Scientist: The target is a Lentisphaera protein annotated as containing a copper amine oxidase-like N-terminal domain. The binder is a nanobody, numbered sequentially along its chain.

Target sequence: MRKNILIFALLSALSFSCINTPANLKNEEGQYVARNGKVIVHLDKQATDLFYPSLKYLADDLGAQITYSSKTKLAMQGKLDKGYEVSIELEQKLKSVCEVRVYSSRHKKPNDILSNQVISELLPLLQ

Starting nanobody: DVQLQASGGGSVQAGGSLRLSCVASQNVFTNGLAGWYRQVPGSQRERVALIRFGIPQYAGSVEGRFTISRDNAKNSIYLQMNNLKPEDSAVYYCRALRGRDYWGQGTQVTVSS

Backbone model:
Amino acid sequence: MRKNILIFALLSALSFSCINTPANLKNEEGQYVARNGKVIVHLDKQATDLFYPSLKYLADDLGAQITYSSKTKLAMQGKLDKGYEVSIELEQKLKSVCEVRVYSSRHKKPNDILSNQVISELLPLLQ
Amino acid sequence: DVQLQASGGGSVQAGGSLRLSCVASQNVFTNGLAGWYRQVPGSQRERVALIRFGIPQYAGSVEGRFTISRDNAKNSIYLQMNNLKPEDSAVYYCRALRGRDYWGQGTQVTVSS
């Protein structure tokens, strides 16, 4: 039990490093790039501190109509004209590392363009 | 430090026009969110007109009356405001969100009946 707990904790730390590297892929210009409508970024922040800034961005700056928000689940969703939808999820992965997940769609199909726009506008507001 | 200088505000009668200008000390209006917000005392700033990656977006209350434009060579954005109404009276702020969040000092627009 103890030996497995220590191995699991060490593997979990290494797994986070391996998993986090693909989630932070950037193009040649240093911009994050969405895949299948989704972009994932890690910040040295507390997820609970990022909830209201993210919600404010979605409502005020992006201009989305908020259709869901939960401070308990640290998640929000909004709709835009012409079938666009955006979701933002926040998760505390490590004591100092918050994972920010943005997903966008148009007419229920993943939309990389909108997710790239959202992350490029949102990140400066969270740092 | 980047500075945004807003100008072109003033007093006009309802139905009149104004053109706001915002000049940046560096190229900050390209490849990001740029545009205009307004604030009435006691309220939060509200979106008026933005450009995101070259595509304009307007608040419903100003669509068809206001036109945003950008001149990258002059590091400037503009807001042409036509058919002004008393409810358009506010302090108008320009903004650039590119790596950092930059705001102009504001320019007062007052529309009288």
């Amino acid at each position: 039990m103890r030996k497995n707990i220590l191995i699991f904790a060490l593997l979990s730390a290494l797994s986070f490093s391996c998993i986090n590297t693909p989630a932070n892929l950037k193009n040649e210009e240093g911009q994050y790039v969405a895949r299948n409508g989704k972009v994932i970024v890690h910040l040295d922040k507390q997820a609970t501190d990022l909830f209201y800034p993210s919600l404010k961005y979605l409502a005020d700056d992006l201009g989305a109509q908020i259709t869901y928000s939960s401070k308990t689940k640290l998640a929000m969703q909004g709709k835009l004209d012409k079938g666009y939808e955006v979701s933002i999820e926040l998760e505390q992965k490590l004591k100092s590392v918050c994972e920010v997940r943005v997903y966008s769609s148009r007419h229920k199909k993943p939309n990389d363009i909108l997710s790239n726009q959202v992350i490029s506008e949102l990140l400066p507001l969270l740092q | 430090d980047v500075q945004l200088q807003a100008s072109g505000g003033g007093s006009v009668q309802a139905g009149g026009s104004l053109r706001l200008s915002c000049v940046a000390s560096q190229n900050v209006f390209t490849n990001g969110l740029a545009g205009w917000y307004r604030q009435v005392p006691g309220s939060q700033r509200e979106r008026v007109a933005l450009i995101r990656f070259g595509i304009p977006q307007y608040a419903g209350s100003v669509e068809g009356r206001f036109t945003i434009s950008r001149d990258n060579a002059k590091n400037s954005i503009y807001l042409q405001m036509n058919n002004l109404k008393p409810e358009d009276s506010a302090v108008y702020y320009c903004r650039a969100l590119r790596g950092r969040d930059y705001w102009g000092q504001g320019t007062q627009v007052t529309v009288s009946s």

What is the site like?

Colleague: It is mostly helical, with some strand and loop. Acidic target residues such as D61 and E121 lie among hydrophobic ones such as L62 and L125. All the structures and binding outcomes we discuss are computed, with nothing measured.

Scientist: What happens with L33N, F53A and D101H in the nanobody?

Colleague: By the model, this mutant is far more likely to bind, and it becomes the parent sequence. In CDR1, L33 only rests against the target's E121, whereas N33 hydrogen-bonds to it and to the backbone of D61. In CDR2, A53 keeps the contact that F53 makes with Q117. In CDR3, H101 stays against L125 and adds a hydrogen bond to D61. Supplying donors and removing a negative charge plausibly suits this acidic patch. However, the pose also shifts, moving the hydrogen bond of framework Y37 from D61 to the D60 backbone, and no single mutation can take the credit.

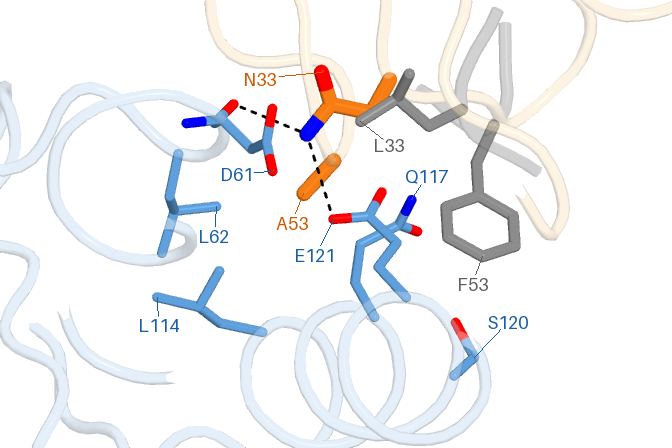
L33N and F53A near target D61, Q117 and E121, with old side chains gray, new ones orange and target residues blue. Throughout, dashed lines are the polar contacts of just the one model drawn; the discussion ignores those that don't recur across predictions.

Scientist: How about L50R, R52H and R95Q?

Colleague: The model finds that mutant much less likely to bind and cannot place it reliably. In the parent sequence, CDR2 residues L50 and R52 both lean on the target's L62, and R52 also bonds to its backbone. R95 in CDR3 only grazes D60 and D61. A charge at position 50 may suit its leucine neighbor poorly.

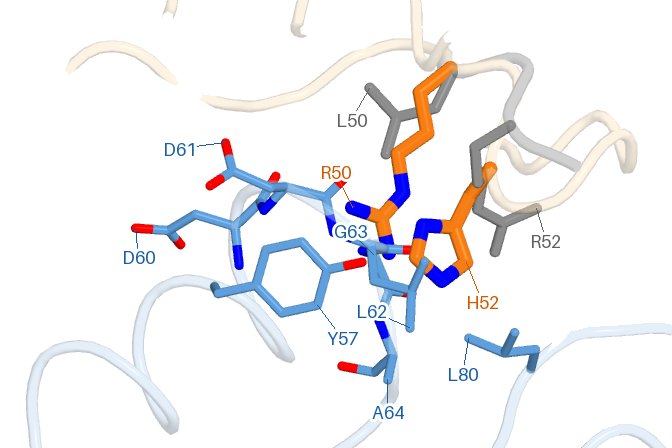
R52H and L50R, overlaid on the parent's pose, near target D61, L62 and L80.

Scientist: And L97I with G99A, both in CDR3?

Colleague: Predicted binding becomes far less likely, with no dependable pose. L97 nestles among the target's Y57, D61, E121 and L125, while G99 skims P124 and L125. Isoleucine branches closer to the backbone and may fit badly, or the loop may need glycine's flexibility.

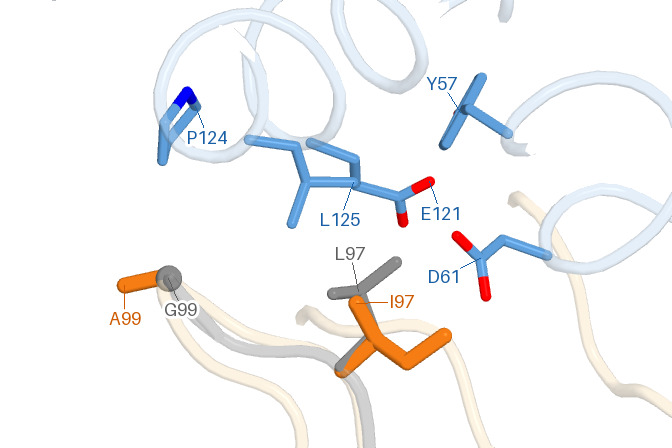
L97I and G99A, overlaid on the parent's pose, near target Y57, E121, P124 and L125.

Scientist: What do Y58R and L97P do?

Colleague: They make the nanobody much less likely to bind, by the model, and its placement becomes uncertain. Y58 in CDR2 hardly reaches the target's D81. Proline probably cannot fill the space L97 occupies, and it constrains the backbone, though either mutation could contribute.

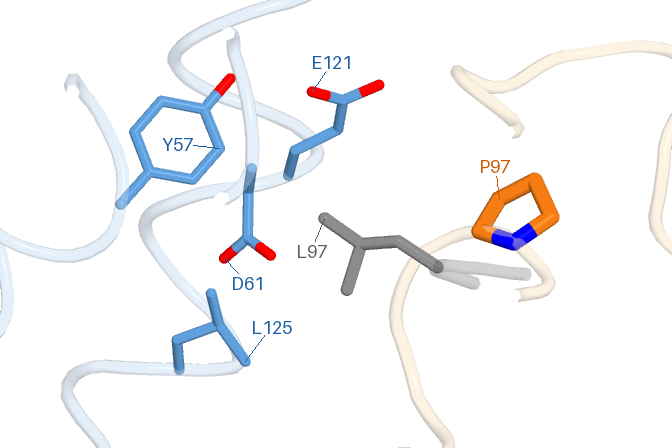
L97P, overlaid on the parent's pose, among target Y57, D61, E121 and L125.

Scientist: Suppose CDR2 gets L50H and P56Y.

Colleague: The computed chance of binding falls sharply, and no convincing complex emerges. Histidine puts a polar ring where L50 meets the target's L62. Tyrosine adds bulk and frees the backbone where P56 just brushes D81. Either could unsettle the loop.

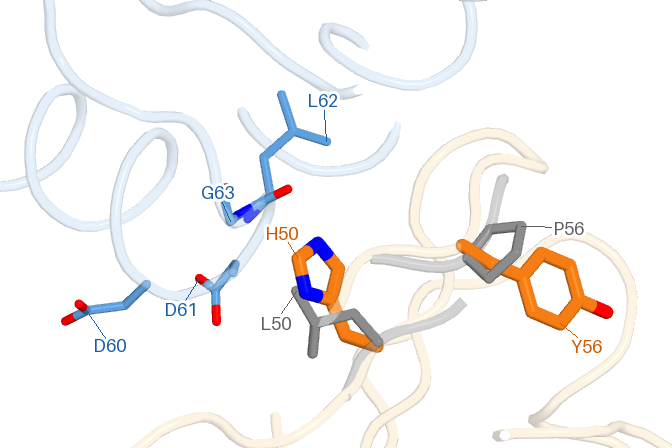
L50H and P56Y, overlaid on the parent's pose, near target D61, L62 and G63.

Scientist: What about N31S and I55V?

Colleague: This mutant is far less likely to bind, according to the model, which finds no trustworthy arrangement. N31 in CDR1 only fringes the target's Q117, and I55 in CDR2 lies against Y84. Both substitutions are modest, and these contacts don't explain so large a drop.

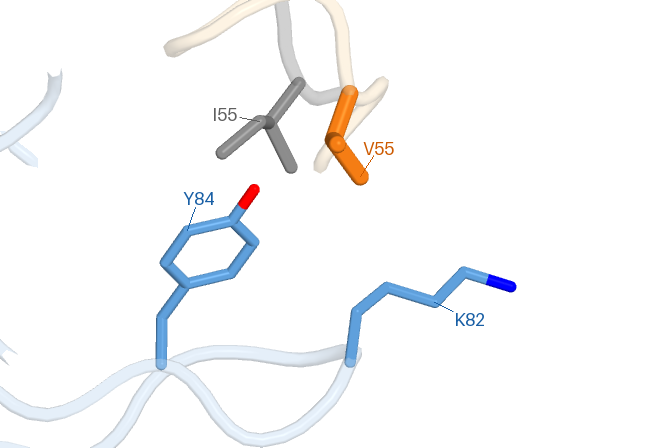
I55V beside target K82 and Y84.

Scientist: How do N31Y, N33A and L97P fare?

Colleague: Modelled binding is much less likely, and the pose is unresolved. Alanine cannot make N33's side-chain hydrogen bonds to the target's D61 and E121, proline replaces the well-surrounded L97, and tyrosine adds bulk near Q117. Their effects can't be separated.

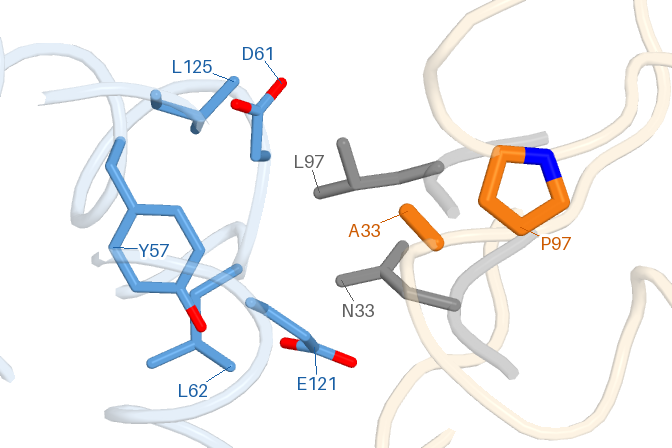
N33A and L97P near target Y57, D61, E121 and L125.

Scientist: Take L50A, L97V and G99R.

Colleague: The model rates that mutant far less likely to bind and gives it no firm position. Shortening both leucines presumably weakens contact with the target's L62 on one side and Y57 and L125 on the other. Arginine also brings a long, charged chain close to the nonpolar P124 and L125.

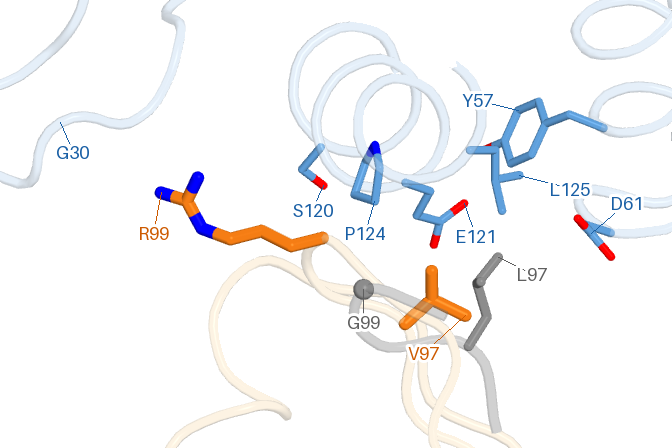
L97V and G99R near target Y57, E121, P124 and L125.

Scientist: And L50I, R95S and L97V?

Colleague: The predicted likelihood of binding drops steeply, without a reliable docking. Positions 50 and 97 stay hydrophobic, so their shape may matter against the target's L62 and L125. But serine also removes a positive charge near D60 and D61, which could be the cause instead.

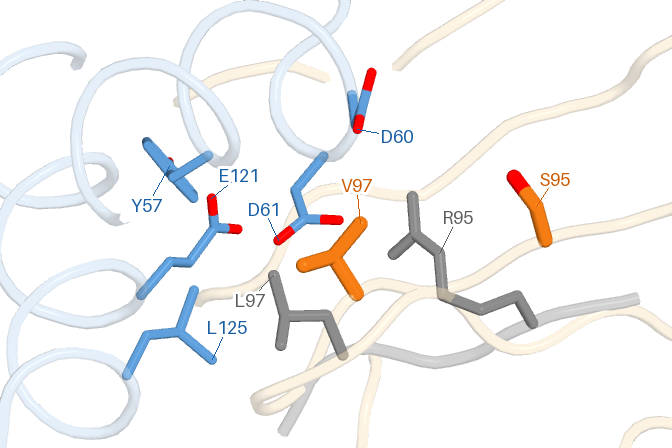
L97V and R95S near target Y57, D60, D61 and L125.

Scientist: What comes of N33L with Q57F?

Colleague: By the model, the mutant is much less likely to bind, and where it would sit is unclear. Restoring leucine removes the amide that bonds to the target's D61 backbone and E121. That is a plausible cost, but phenylalanine also replaces CDR2's Q57, which lies against G63.

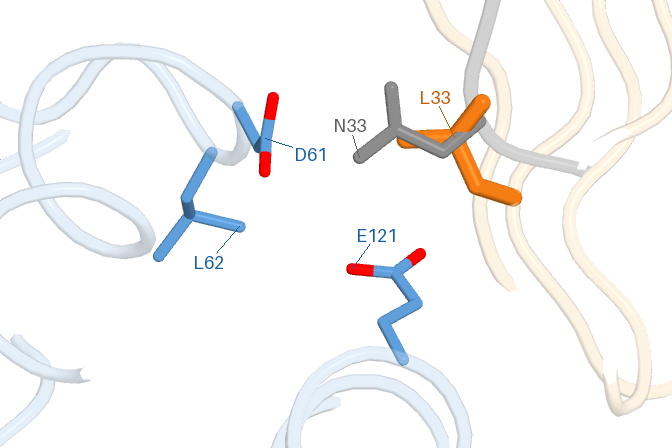
N33L near target D61, L62 and E121.

Scientist: How about R52L and G54I in CDR2?

Colleague: This one is more likely to bind, by the model, and takes over as the parent sequence. L52 keeps contact with the target's L62, though it gives up the arginine's backbone hydrogen bond and its reach to L80. G54 has no consistent partner, whereas I54 settles against Y84, I113 and L114. Nearby, the nanobody's I55 gains D81 and K82, and Q57 gains L80. Covering that hydrophobic patch probably outweighs the lost bonding, although the two mutations aren't tested apart.

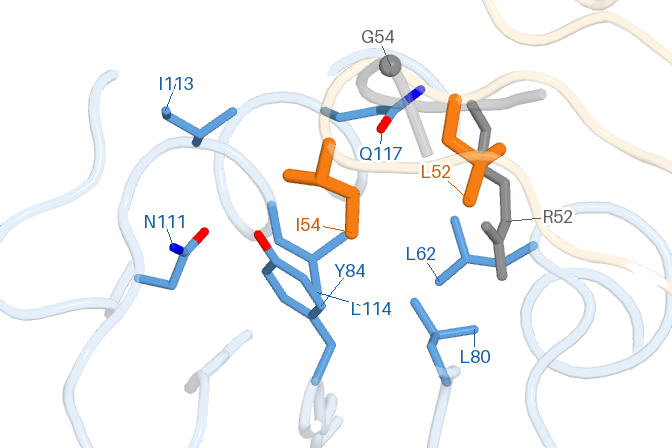
R52L and G54I near target L62, Y84, I113 and L114.

Scientist: From there, what do N33L and I55F do?

Colleague: They leave it far less likely to bind, in the prediction, with no credible pose. Phenylalanine may crowd the target's D81, K82 and Y84, where I55 sits. N33's hydrogen bonds are also removed, and a second steep drop involving N33L suggests that they matter.

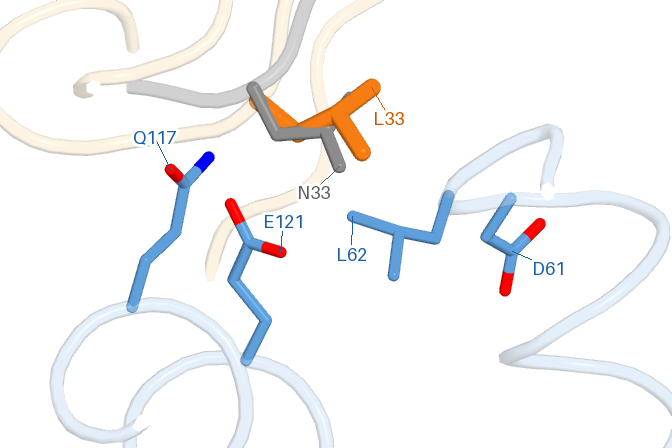
N33L beside target D61, Q117 and E121.

Scientist: What about G32S and I54V?

Colleague: The model finds the mutant about as likely to bind as the parent sequence, which stays in place. V54 reaches the same target residues, Y84, I113 and L114, so a smaller hydrophobic side chain seems sufficient. Position 32 in CDR1 remains marginal, with serine just skimming E121.

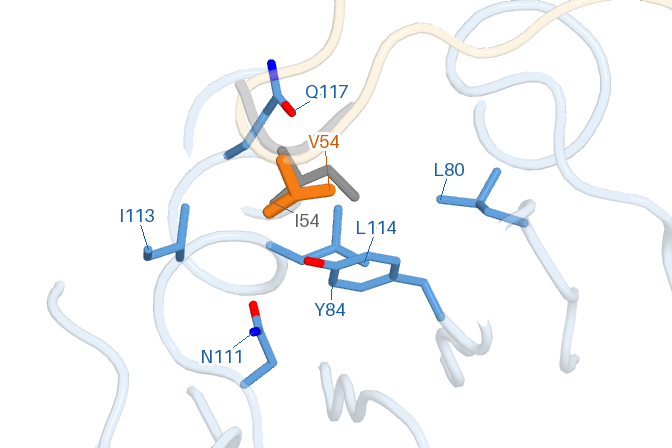
I54V facing target Y84, I113 and L114.

Scientist: And L52R, A53G and I54D?

Colleague: That mutant is much less likely to bind, by the model. R52 still meets the target's L62 and adds Q117, but G53 loses the backbone hydrogen bond that A53 makes to Q117. D54 loses the hydrophobic patch altogether, and I55 leaves D81 and K82. A carboxylate is probably a poor partner for that patch, though all three mutations may contribute.

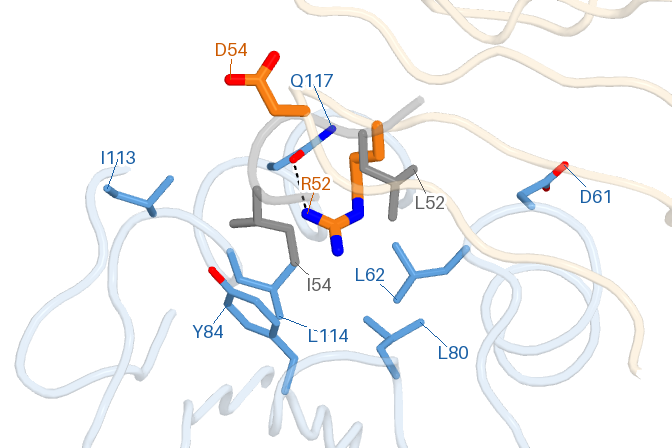
L52R and I54D near target L62, Y84, I113 and L114.

Scientist: What happens with I55G and P56T?

Colleague: Binding becomes more likely, by the model, and both mutations carry forward. I55's contacts with the target's D81, K82 and Y84 vanish, and neither new residue has a lasting partner. Elsewhere, framework R47 gains a hydrogen bond to the G63 backbone, and A53 nestles against Q117. A more flexible CDR2 may seat its other residues better, but the contacts alone don't settle this.

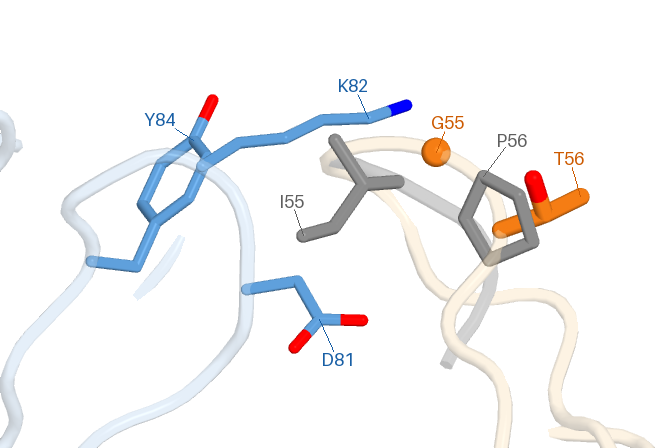
I55G and P56T near target D81, K82 and Y84.

Scientist: What about T56Y with L97M?

Colleague: The model judges the mutant far less likely to bind and cannot settle on a pose. T56 has no regular contact to lose, though tyrosine might disturb the loop. Methionine is longer and more flexible than L97 and may fit less well among the target's Y57, D61, E121 and L125.

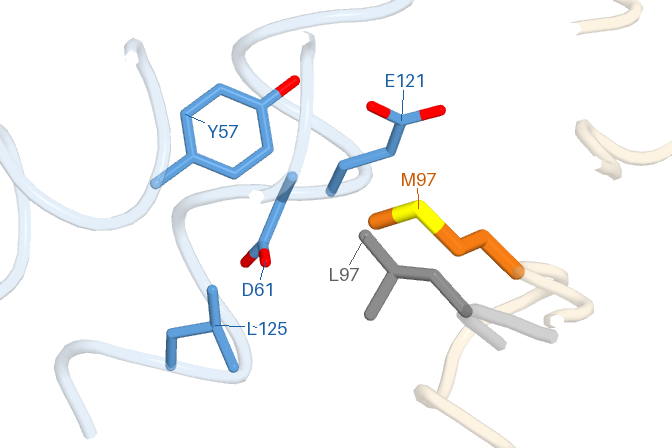
L97M among target Y57, D61, E121 and L125.

Scientist: Which design comes out best overall?

Colleague: The one carrying L33N, R52L, F53A, G54I, I55G, P56T and D101H. By the model, it is far more likely to bind than the starting nanobody, and its interface is predicted with confidence.

Final sequence: DVQLQASGGGSVQAGGSLRLSCVASQNVFTNGNAGWYRQVPGSQRERVALILAIGTQYAGSVEGRFTISRDNAKNSIYLQMNNLKPEDSAVYYCRALRGRHYWGQGTQVTVSS

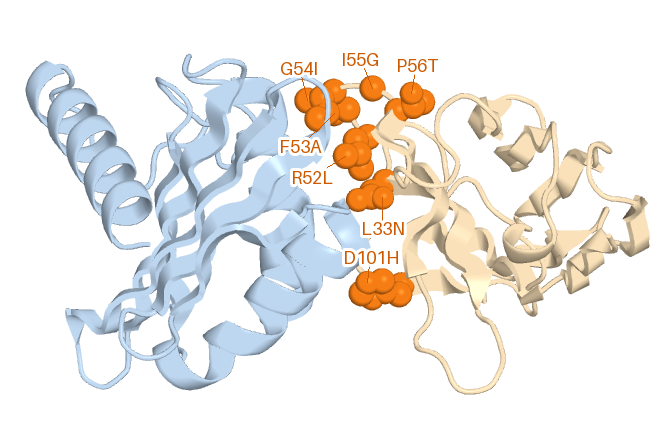
The whole final complex, with the target pale blue, the nanobody pale orange and side chains that differ from the start as orange spheres.

Scientist: So what does this target want from a binder?

Colleague: Around the target's D61 and E121, the predictions favor hydrogen-bond donors and positive charge: the nanobody's N33 and H101, plus R95, which forms a salt bridge with D61 in the final design. Its Y37, R47, A53 and Q57 add hydrogen bonds at the target's D60, G63, Q117 and D81, respectively.

On the nonpolar surfaces, they favor aliphatic side chains: leucines at nanobody positions 50 and 52 against L62, isoleucine or valine at 54 against Y84 and L114, and leucine at 97 against Y57 and L125. Positions 55 and 56 need no direct contact, and glycine with threonine does well there.

The predictions argue against losing N33, putting an acid at 54 or tyrosine at 56, and replacing L50 or L97, even with similar residues. Each of those changes comes with other mutations, so these warnings remain inferences.